# A helical minibinder against archaeal translation initiation factor 5A

The target, archaeal translation initiation factor 5A: MGWQEAEVRELKVGRYMMVDETPCKIMEINLSKPGKHGEAKARIVAIGIFDNQKKSVVFPVKHKVKVPIIEKKNAQVLSVANNEAQLMDSETYETFVLPLEPDQIDKVKPGTEVSYWEAMGTRRIMLQN

The starting binder, 63 residues long: QFEQYFQFKSPRAARLFRRYKEQIKQFFRQYGGEQGSEEYQQVYQQILENFARRMLRRFEAQQ

The two are predicted to dock like this:
Amino acid sequence: MGWQEAEVRELKVGRYMMVDETPCKIMEINLSKPGKHGEAKARIVAIGIFDNQKKSVVFPVKHKVKVPIIEKKNAQVLSVANNEAQLMDSETYETFVLPLEPDQIDKVKPGTEVSYWEAMGTRRIMLQN
Amino acid sequence: QFEQYFQFKSPRAARLFRRYKEQIKQFFRQYGGEQGSEEYQQVYQQILENFARRMLRRFEAQQ
């Protein structure tokens, strides 16, 4: 329902995974082997793609995690006020409000079209650098 | 005018464009106090242009 299952050993830096119901981008994976008889473990550092919060978890490599399906969509900016943008999806015409991050405030203007990402019911404006 | 262009190329696209145009107009009535201002008119026109270009691509790509 918006995610796929994968084993931790299938994950790579730059890919995505759910951590505590939060879609995250994988920044680091460090493997450790507790001797030759134990299952290898992966220490994963990830950053939430919607909240920018750093997360760190350790799992056995055969552990199964959720990999979010990320949709990349476009919306028109109808207005900007109080560091929020009123948007209308360019395909569905749904209107919604998203907060603007400090680095987005000067770049998101009424009458322009922006990209946004949607995963697991959460949305964020995603500007290119 | 993009609306007339869609009527000649795809009646379905023209109808959809008119519906979207009405939704945008209703938005500006709801939130805009100065709907006749030059600034709001420029934004309104730009939004319509963005929508028309995207719809034209979508419907022509389906053909």

The site lies on target strands carrying Q76, L78, S79, Q86, M88, Y93, T95, G111 and E113, with loops supplying S90, E91, T92 and P110. Every residue named below with a number above 63 is the target's, and the rest are the binder's. All structures and binding effects here are computational predictions, with no experimental measurements behind them. Each step alters the working design, the best so far, and is judged against it.

## The binder's second and third helices

Step 1 makes Y20M in helix 2, with V43T and F51L in helix 3. The starting design has no reliable placement on the target, so the old residues have no contacts to assign. The variant is a better predicted binder and becomes the working design. M20 and L51 both rest against the target's Y93, while T43 meets P110. Flexible aliphatic side chains may fit around that tyrosine more easily than two rings do, though the three changes share the credit.

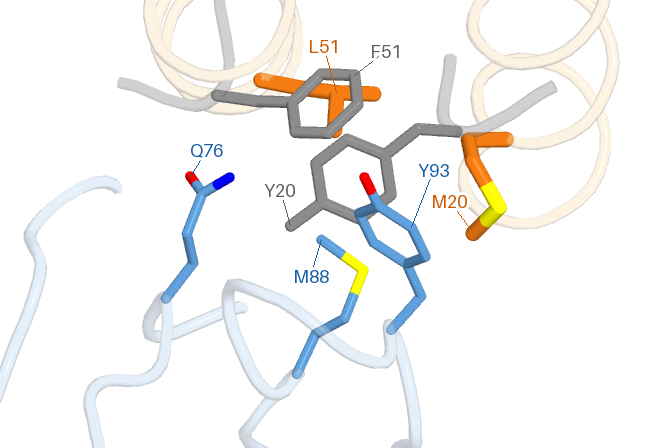
F51L and Y20M near the target's Q76, M88 and Y93, with old side chains gray, new ones orange and target residues blue. In every panel, a dashed line is a polar contact in that particular model; only those that persist from model to model count as bonds in the text.

Step 2 is Y31S, at a helix 2 tyrosine with no consistent target contact. The result is a poorer predicted binder and is set aside. It no longer settles in a dependable position. Lost contacts cannot explain this, but the ring may support the binder's own fold.

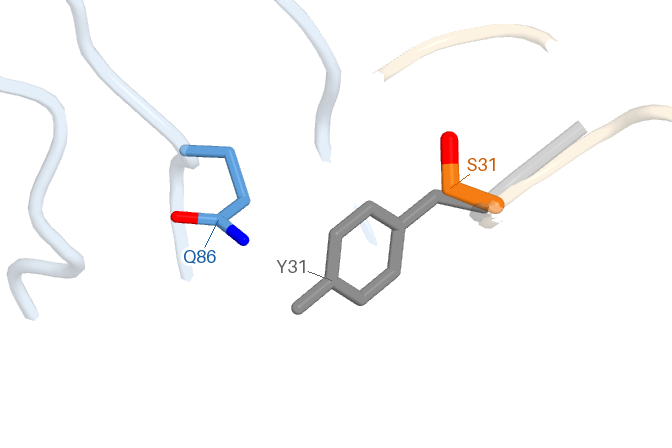
Y31S near the target's Q86, with the variant laid onto the earlier design's pose.

## Helix 3 and the strands around Q76

Step 3 combines Q46L, L51N and R54N. Q46 lies against the target's G111, L51 against Y93, and R54 against S90 while forming a salt bridge with E113. This version is expected to be a weaker binder and is dropped. Its placement is uncertain. Asparagine offers neither leucine's nonpolar surface nor arginine's charge and reach, so either loss could be responsible, as could Q46L.

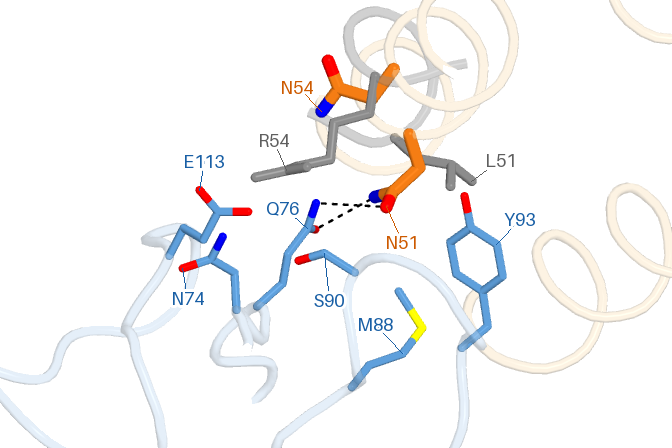
L51N and R54N beside the target's N74, Q76, M88, S90, Y93 and E113.

Step 4 tests I47N alone. I47 touches the target's L78 and hydrogen bonds to Q76 through its own backbone. Asparagine gives a poorer predicted binder, so isoleucine stays. The variant has no well-defined docking. Since the backbone group is still available, the likelier cost is putting a polar amide against a leucine.

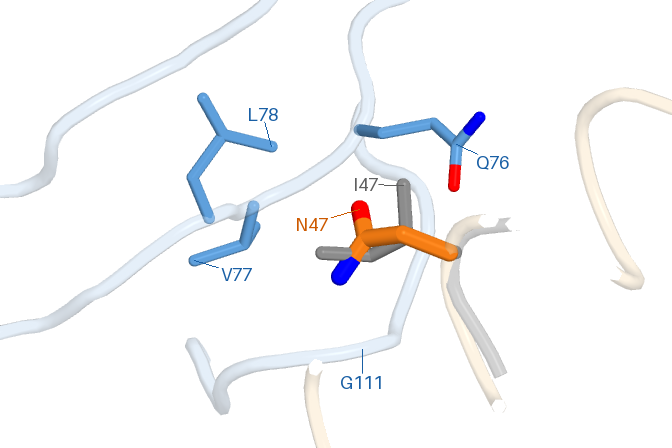
I47N laid onto the earlier design's pose, near the target's Q76, V77, L78 and G111.

Step 5 brings Y31F, L51S and R58W. Y31 has no regular partner, L51 leans on the target's Y93, and R58 only grazes E91 and Y93. We expect a weaker binder and keep none of them. Again the complex cannot be modelled with confidence. A second polar replacement for L51 suggests that this position needs nonpolar bulk, although neither was tested alone.

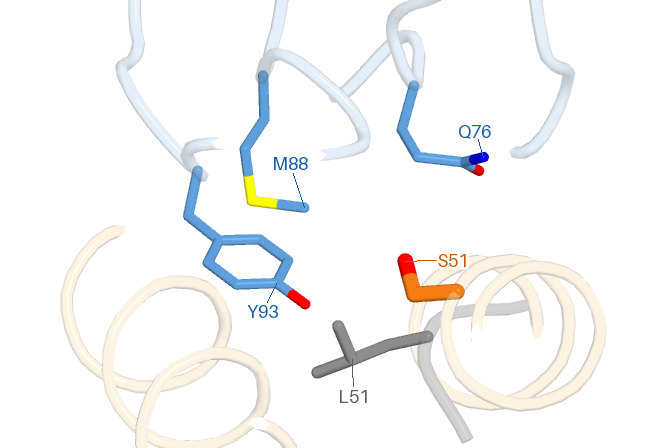
L51S with the target's Q76, M88 and Y93.

Step 6 makes F27M, N50F and R54Q. F27 covers the target's L78, S79 and Q86. N50 sits against Q76 and hydrogen bonds to both it and the G111 backbone, while R54 meets S90 and E113. The combination is a poorer predicted binder and is discarded. No clear binding mode emerges. Phenylalanine cannot make the asparagine's hydrogen bonds and glutamine cannot form a salt bridge, so two polar anchors are probably lost together.

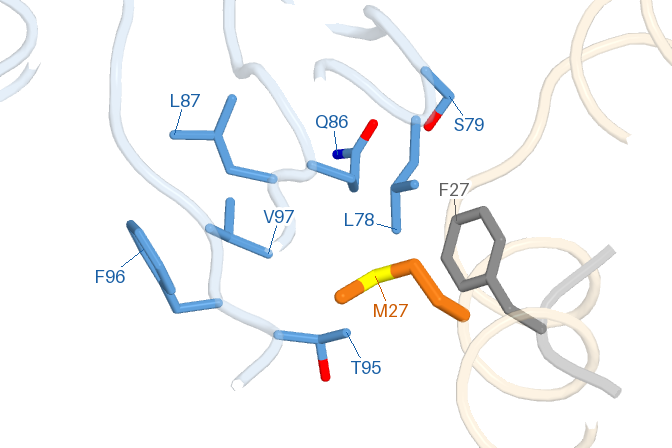
F27M among the target's L78, S79, Q86, L87, T95, F96 and V97.

## Helix 2 beside Y93

Step 7 is Q23Y, replacing a glutamine without a lasting target contact. The variant is expected to bind about as well, and the working design stands. Y23 reaches the target's Y93, F28 gains L78, and L51 gains Q76 and S90. However, L16 and L51 leave Y93, and the backbone bond from I47 to Q76 disappears. The ring seems merely to trade some contacts for others.

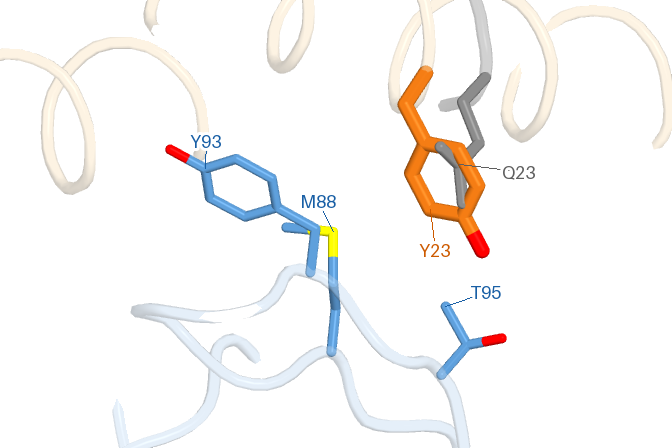
Q23Y near the target's M88, Y93 and T95.

Step 8 pairs M20V with Y31F. M20 touches the target's Y93, and Y31 still has no firm contact. Together they give a better predicted binder, and both are carried forward. V20 meets M88 as well as Y93, F31 brushes Q86, and Q23 gains a hydrogen bond to the Y93 backbone. The shorter valine may let helix 2 sit closer, though the two changes cannot be separated. Y31F also appeared in step 5, where its companions may have masked any benefit.

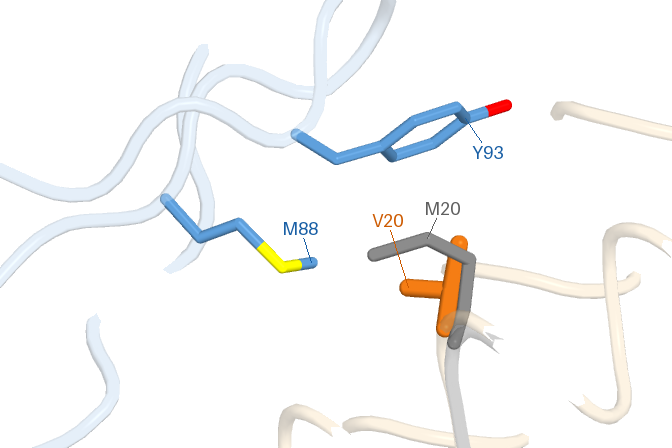
M20V beside the target's M88 and Y93.

Step 9 makes Q23R, at the glutamine now bonded to the target's Y93 backbone. With arginine, the design is expected to be a stronger binder, and we work from it. R23 keeps that hydrogen bond, while I47 gains G111 and L51 loses Y93. These shifts do not clearly explain the improvement. A positive charge may suit a neighborhood containing the target's E91 and E94, but R23 forms no salt bridge.

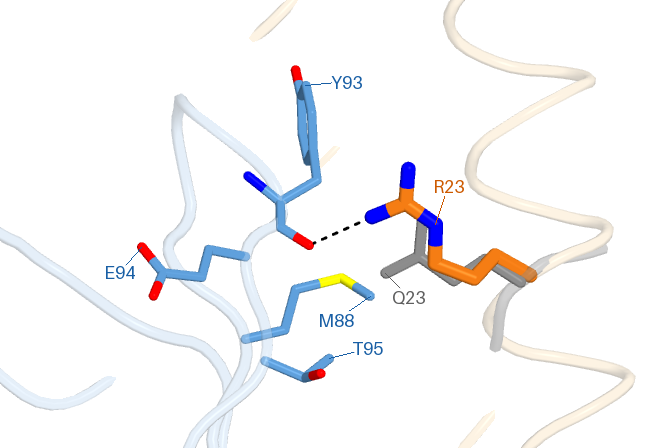
Q23R near the target's M88, Y93, E94 and T95.

## The surface from L78 to S90

Step 10 is F28I, at a ring that rests on the target's L78. Isoleucine makes a poorer predicted binder, so F28 remains. I28 still touches L78, and helix 2 adds contacts from V20 to M88, I24 to L78 and F27 to T95. In helix 3, though, I47 loses Q76, and L51 loses Q76 and S90. The smaller side chain may let the binder tilt toward helix 2 at the expense of helix 3.

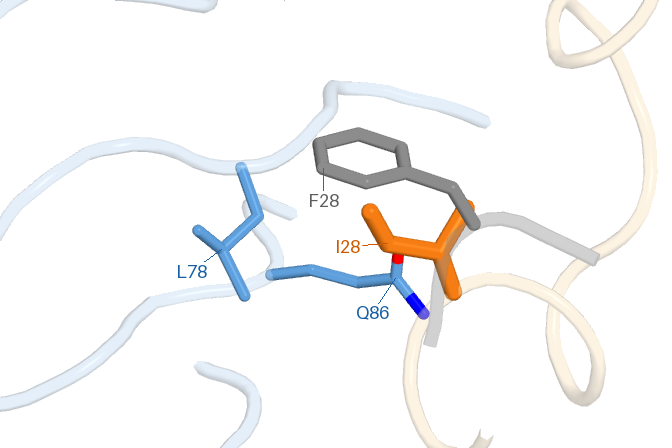
F28I near the target's L78 and Q86, with the old binder laid onto the new pose.

Step 11 combines L16W, F28M and N50Q. L16 touches the target's Y93, F28 touches L78, and N50 bonds to Q76 and the G111 backbone. This is a far poorer predicted binder and is abandoned. It has no trustworthy position on the target. Glutamine's extra carbon could misalign the amide, but the bulky tryptophan and the missing F28 ring are equally plausible causes.

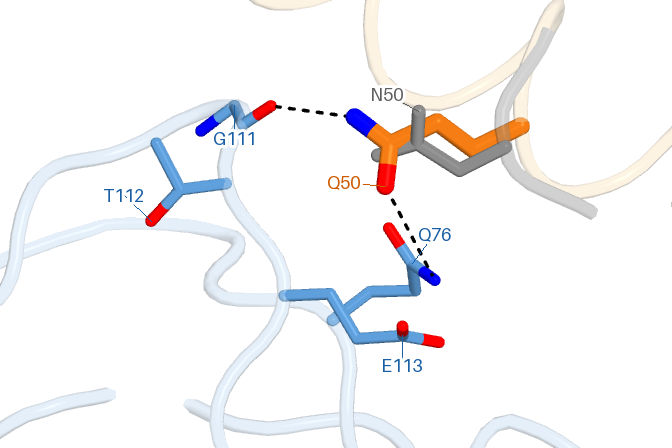
N50Q with the target's Q76, G111, T112 and E113.

Step 12 makes R23I, L51F and R54A. R23 bonds to the target's Y93 backbone, L51 contacts Q76 and S90, and R54 lies along S90 with salt bridges to E91 and E113. A much weaker binder is expected, and all three are rejected. F51 spreads over Q76, M88, S90 and Y93, I23 and V20 meet M88, and R58 bonds to Y93. But A54 holds nothing, Q46 loses G111, and I47 loses Q76. The added contacts apparently cannot repay the lost polar interactions of two arginines, and the ring may itself displace helix 3.

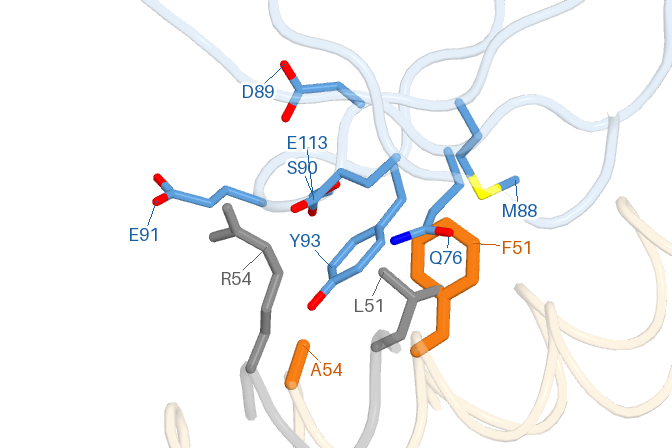
L51F and R54A among the target's Q76, M88, D89, S90, E91, Y93 and E113.

Step 13 shortens two side chains with L16V and F27L. L16 contacts the target's Y93, and F27 spans L78, S79 and Q86. The pair yields a poorer predicted binder and is not kept. V16 loses hold of the target, and M55 also leaves Y93. L27 shifts to M88 and T95, while F31 settles against Q86. Thinner coverage of Y93 and of the L78 and S79 patch may account for the decline.

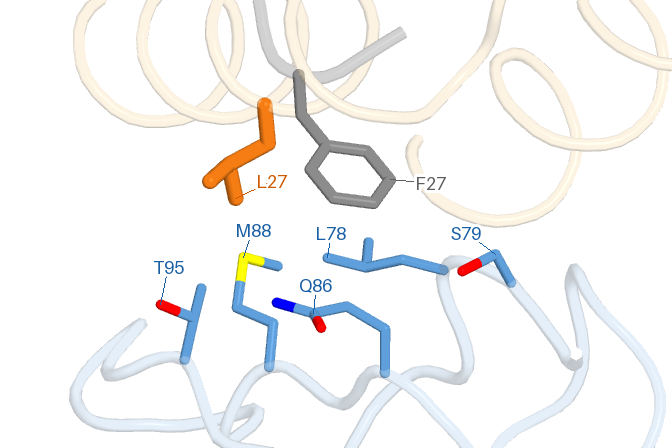
F27L near the target's L78, S79, Q86, M88 and T95.

Step 14 makes F27I and F28W, replacing two rings that share the target's L78, with F27 also reaching S79 and Q86. The variant is expected to be a far weaker binder, and the working design is unchanged. I27 touches L78 and T95, and W28 hydrogen bonds to the L78 backbone. There are other gains, including I47's backbone bond to Q76, but R23 loses its bond to Y93, and both I47 and L51 lose their packing against Q76. The larger indole may wedge the helices out of position.

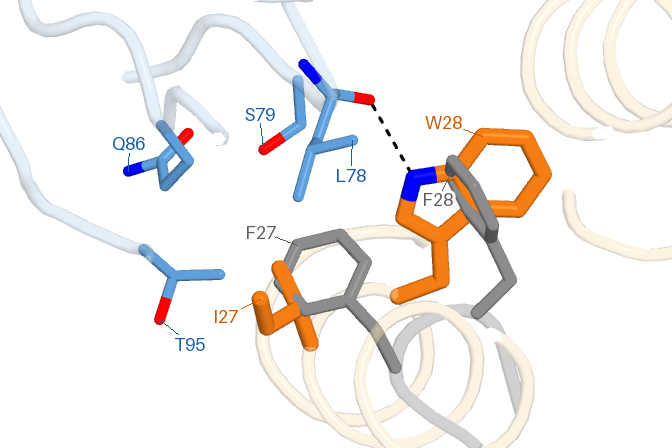
F27I and F28W beside the target's L78, S79, Q86 and T95.

## The connecting loop and its flanking helices

Step 15 combines F27A, G33L and I47V. F27 covers the target's L78, S79 and Q86, G33 in the loop makes no persistent contact, and I47 touches Q76, L78 and G111. The result is a better predicted binder and becomes the working design. L33 takes over L78 and S79, A27 meets M88, and V47 retains Q76. R23 moves its hydrogen bond to the T92 backbone and lies against Y93, which L16 and V20 release, while Q30 bonds to T95. Alanine may let helix 2 approach as the loop covers the vacated patch, compensation that earlier F27 replacements lacked. No single change is isolated.

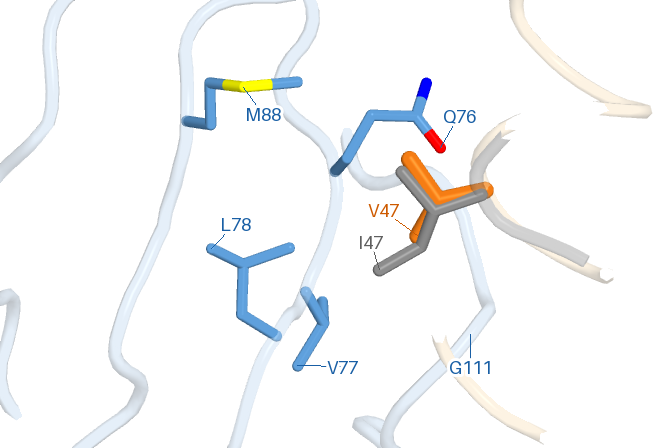
I47V near the target's Q76, V77, L78, M88 and G111.

Step 16 is F59W, at a helix 3 position with no stable target contact. It is neither a better nor a poorer predicted binder, so phenylalanine stays. W59 does not engage the target either, which probably explains the indifference.

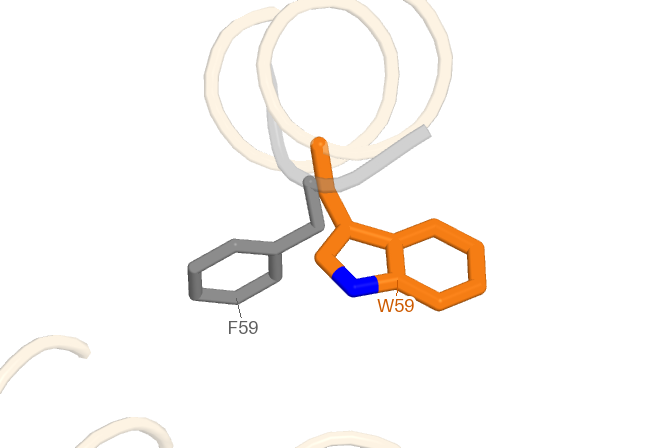
F59W, with no target residue close enough to be drawn.

## What the target wants

The best design comes from step 15 and carries Y20V, Q23R, F27A, Y31F, G33L, V43T, I47V and F51L. It is a far better predicted binder than the start, with a confidently modelled interface.

Its sequence: QFEQYFQFKSPRAARLFRRVKERIKQAFRQFGLEQGSEEYQQTYQQVLENLARRMLRRFEAQQ

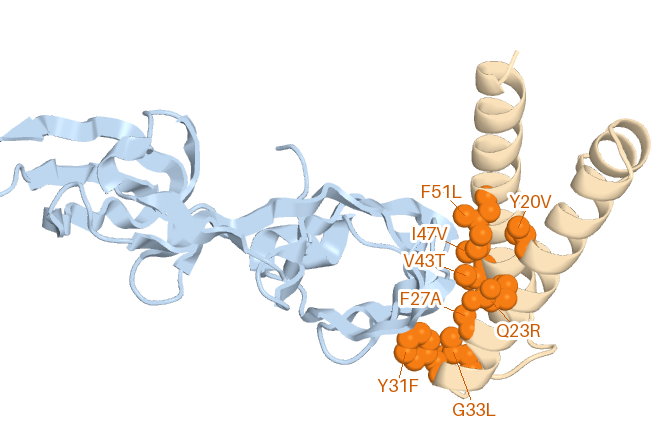
The whole final complex, with the target pale blue, the binder pale orange and side chains that differ from the start as orange spheres.

The predictions favor nonpolar cover for the target's L78, supplied by the binder's F28, F31, L33 and T43. F31 also extends across Q86, T95, F96 and V97. Alanine suits position 27, against M88, at least alongside L33 and V47. In helix 3, aliphatic side chains are favored at 47 and 51, facing Q76, with L51 also reaching S90 and Y93.

Polar contacts surround this packing. R23 bonds to the target's T92 backbone, Q30 to T95, and N50 to Q76 and the G111 backbone, beside Q46. R54 bridges E91 and E113, and R58 adds a salt bridge to E91. Every variant replacing N50, L51 or R54 is a poorer predicted binder, though each carries other changes too.

The clearest things to avoid, from single changes, are serine at 31, asparagine at 47 and isoleucine at 28. The combined changes also argue against polar residues at 51, losing the charge at 54, and adding larger rings at 28 or 51, whose new contacts come with losses elsewhere.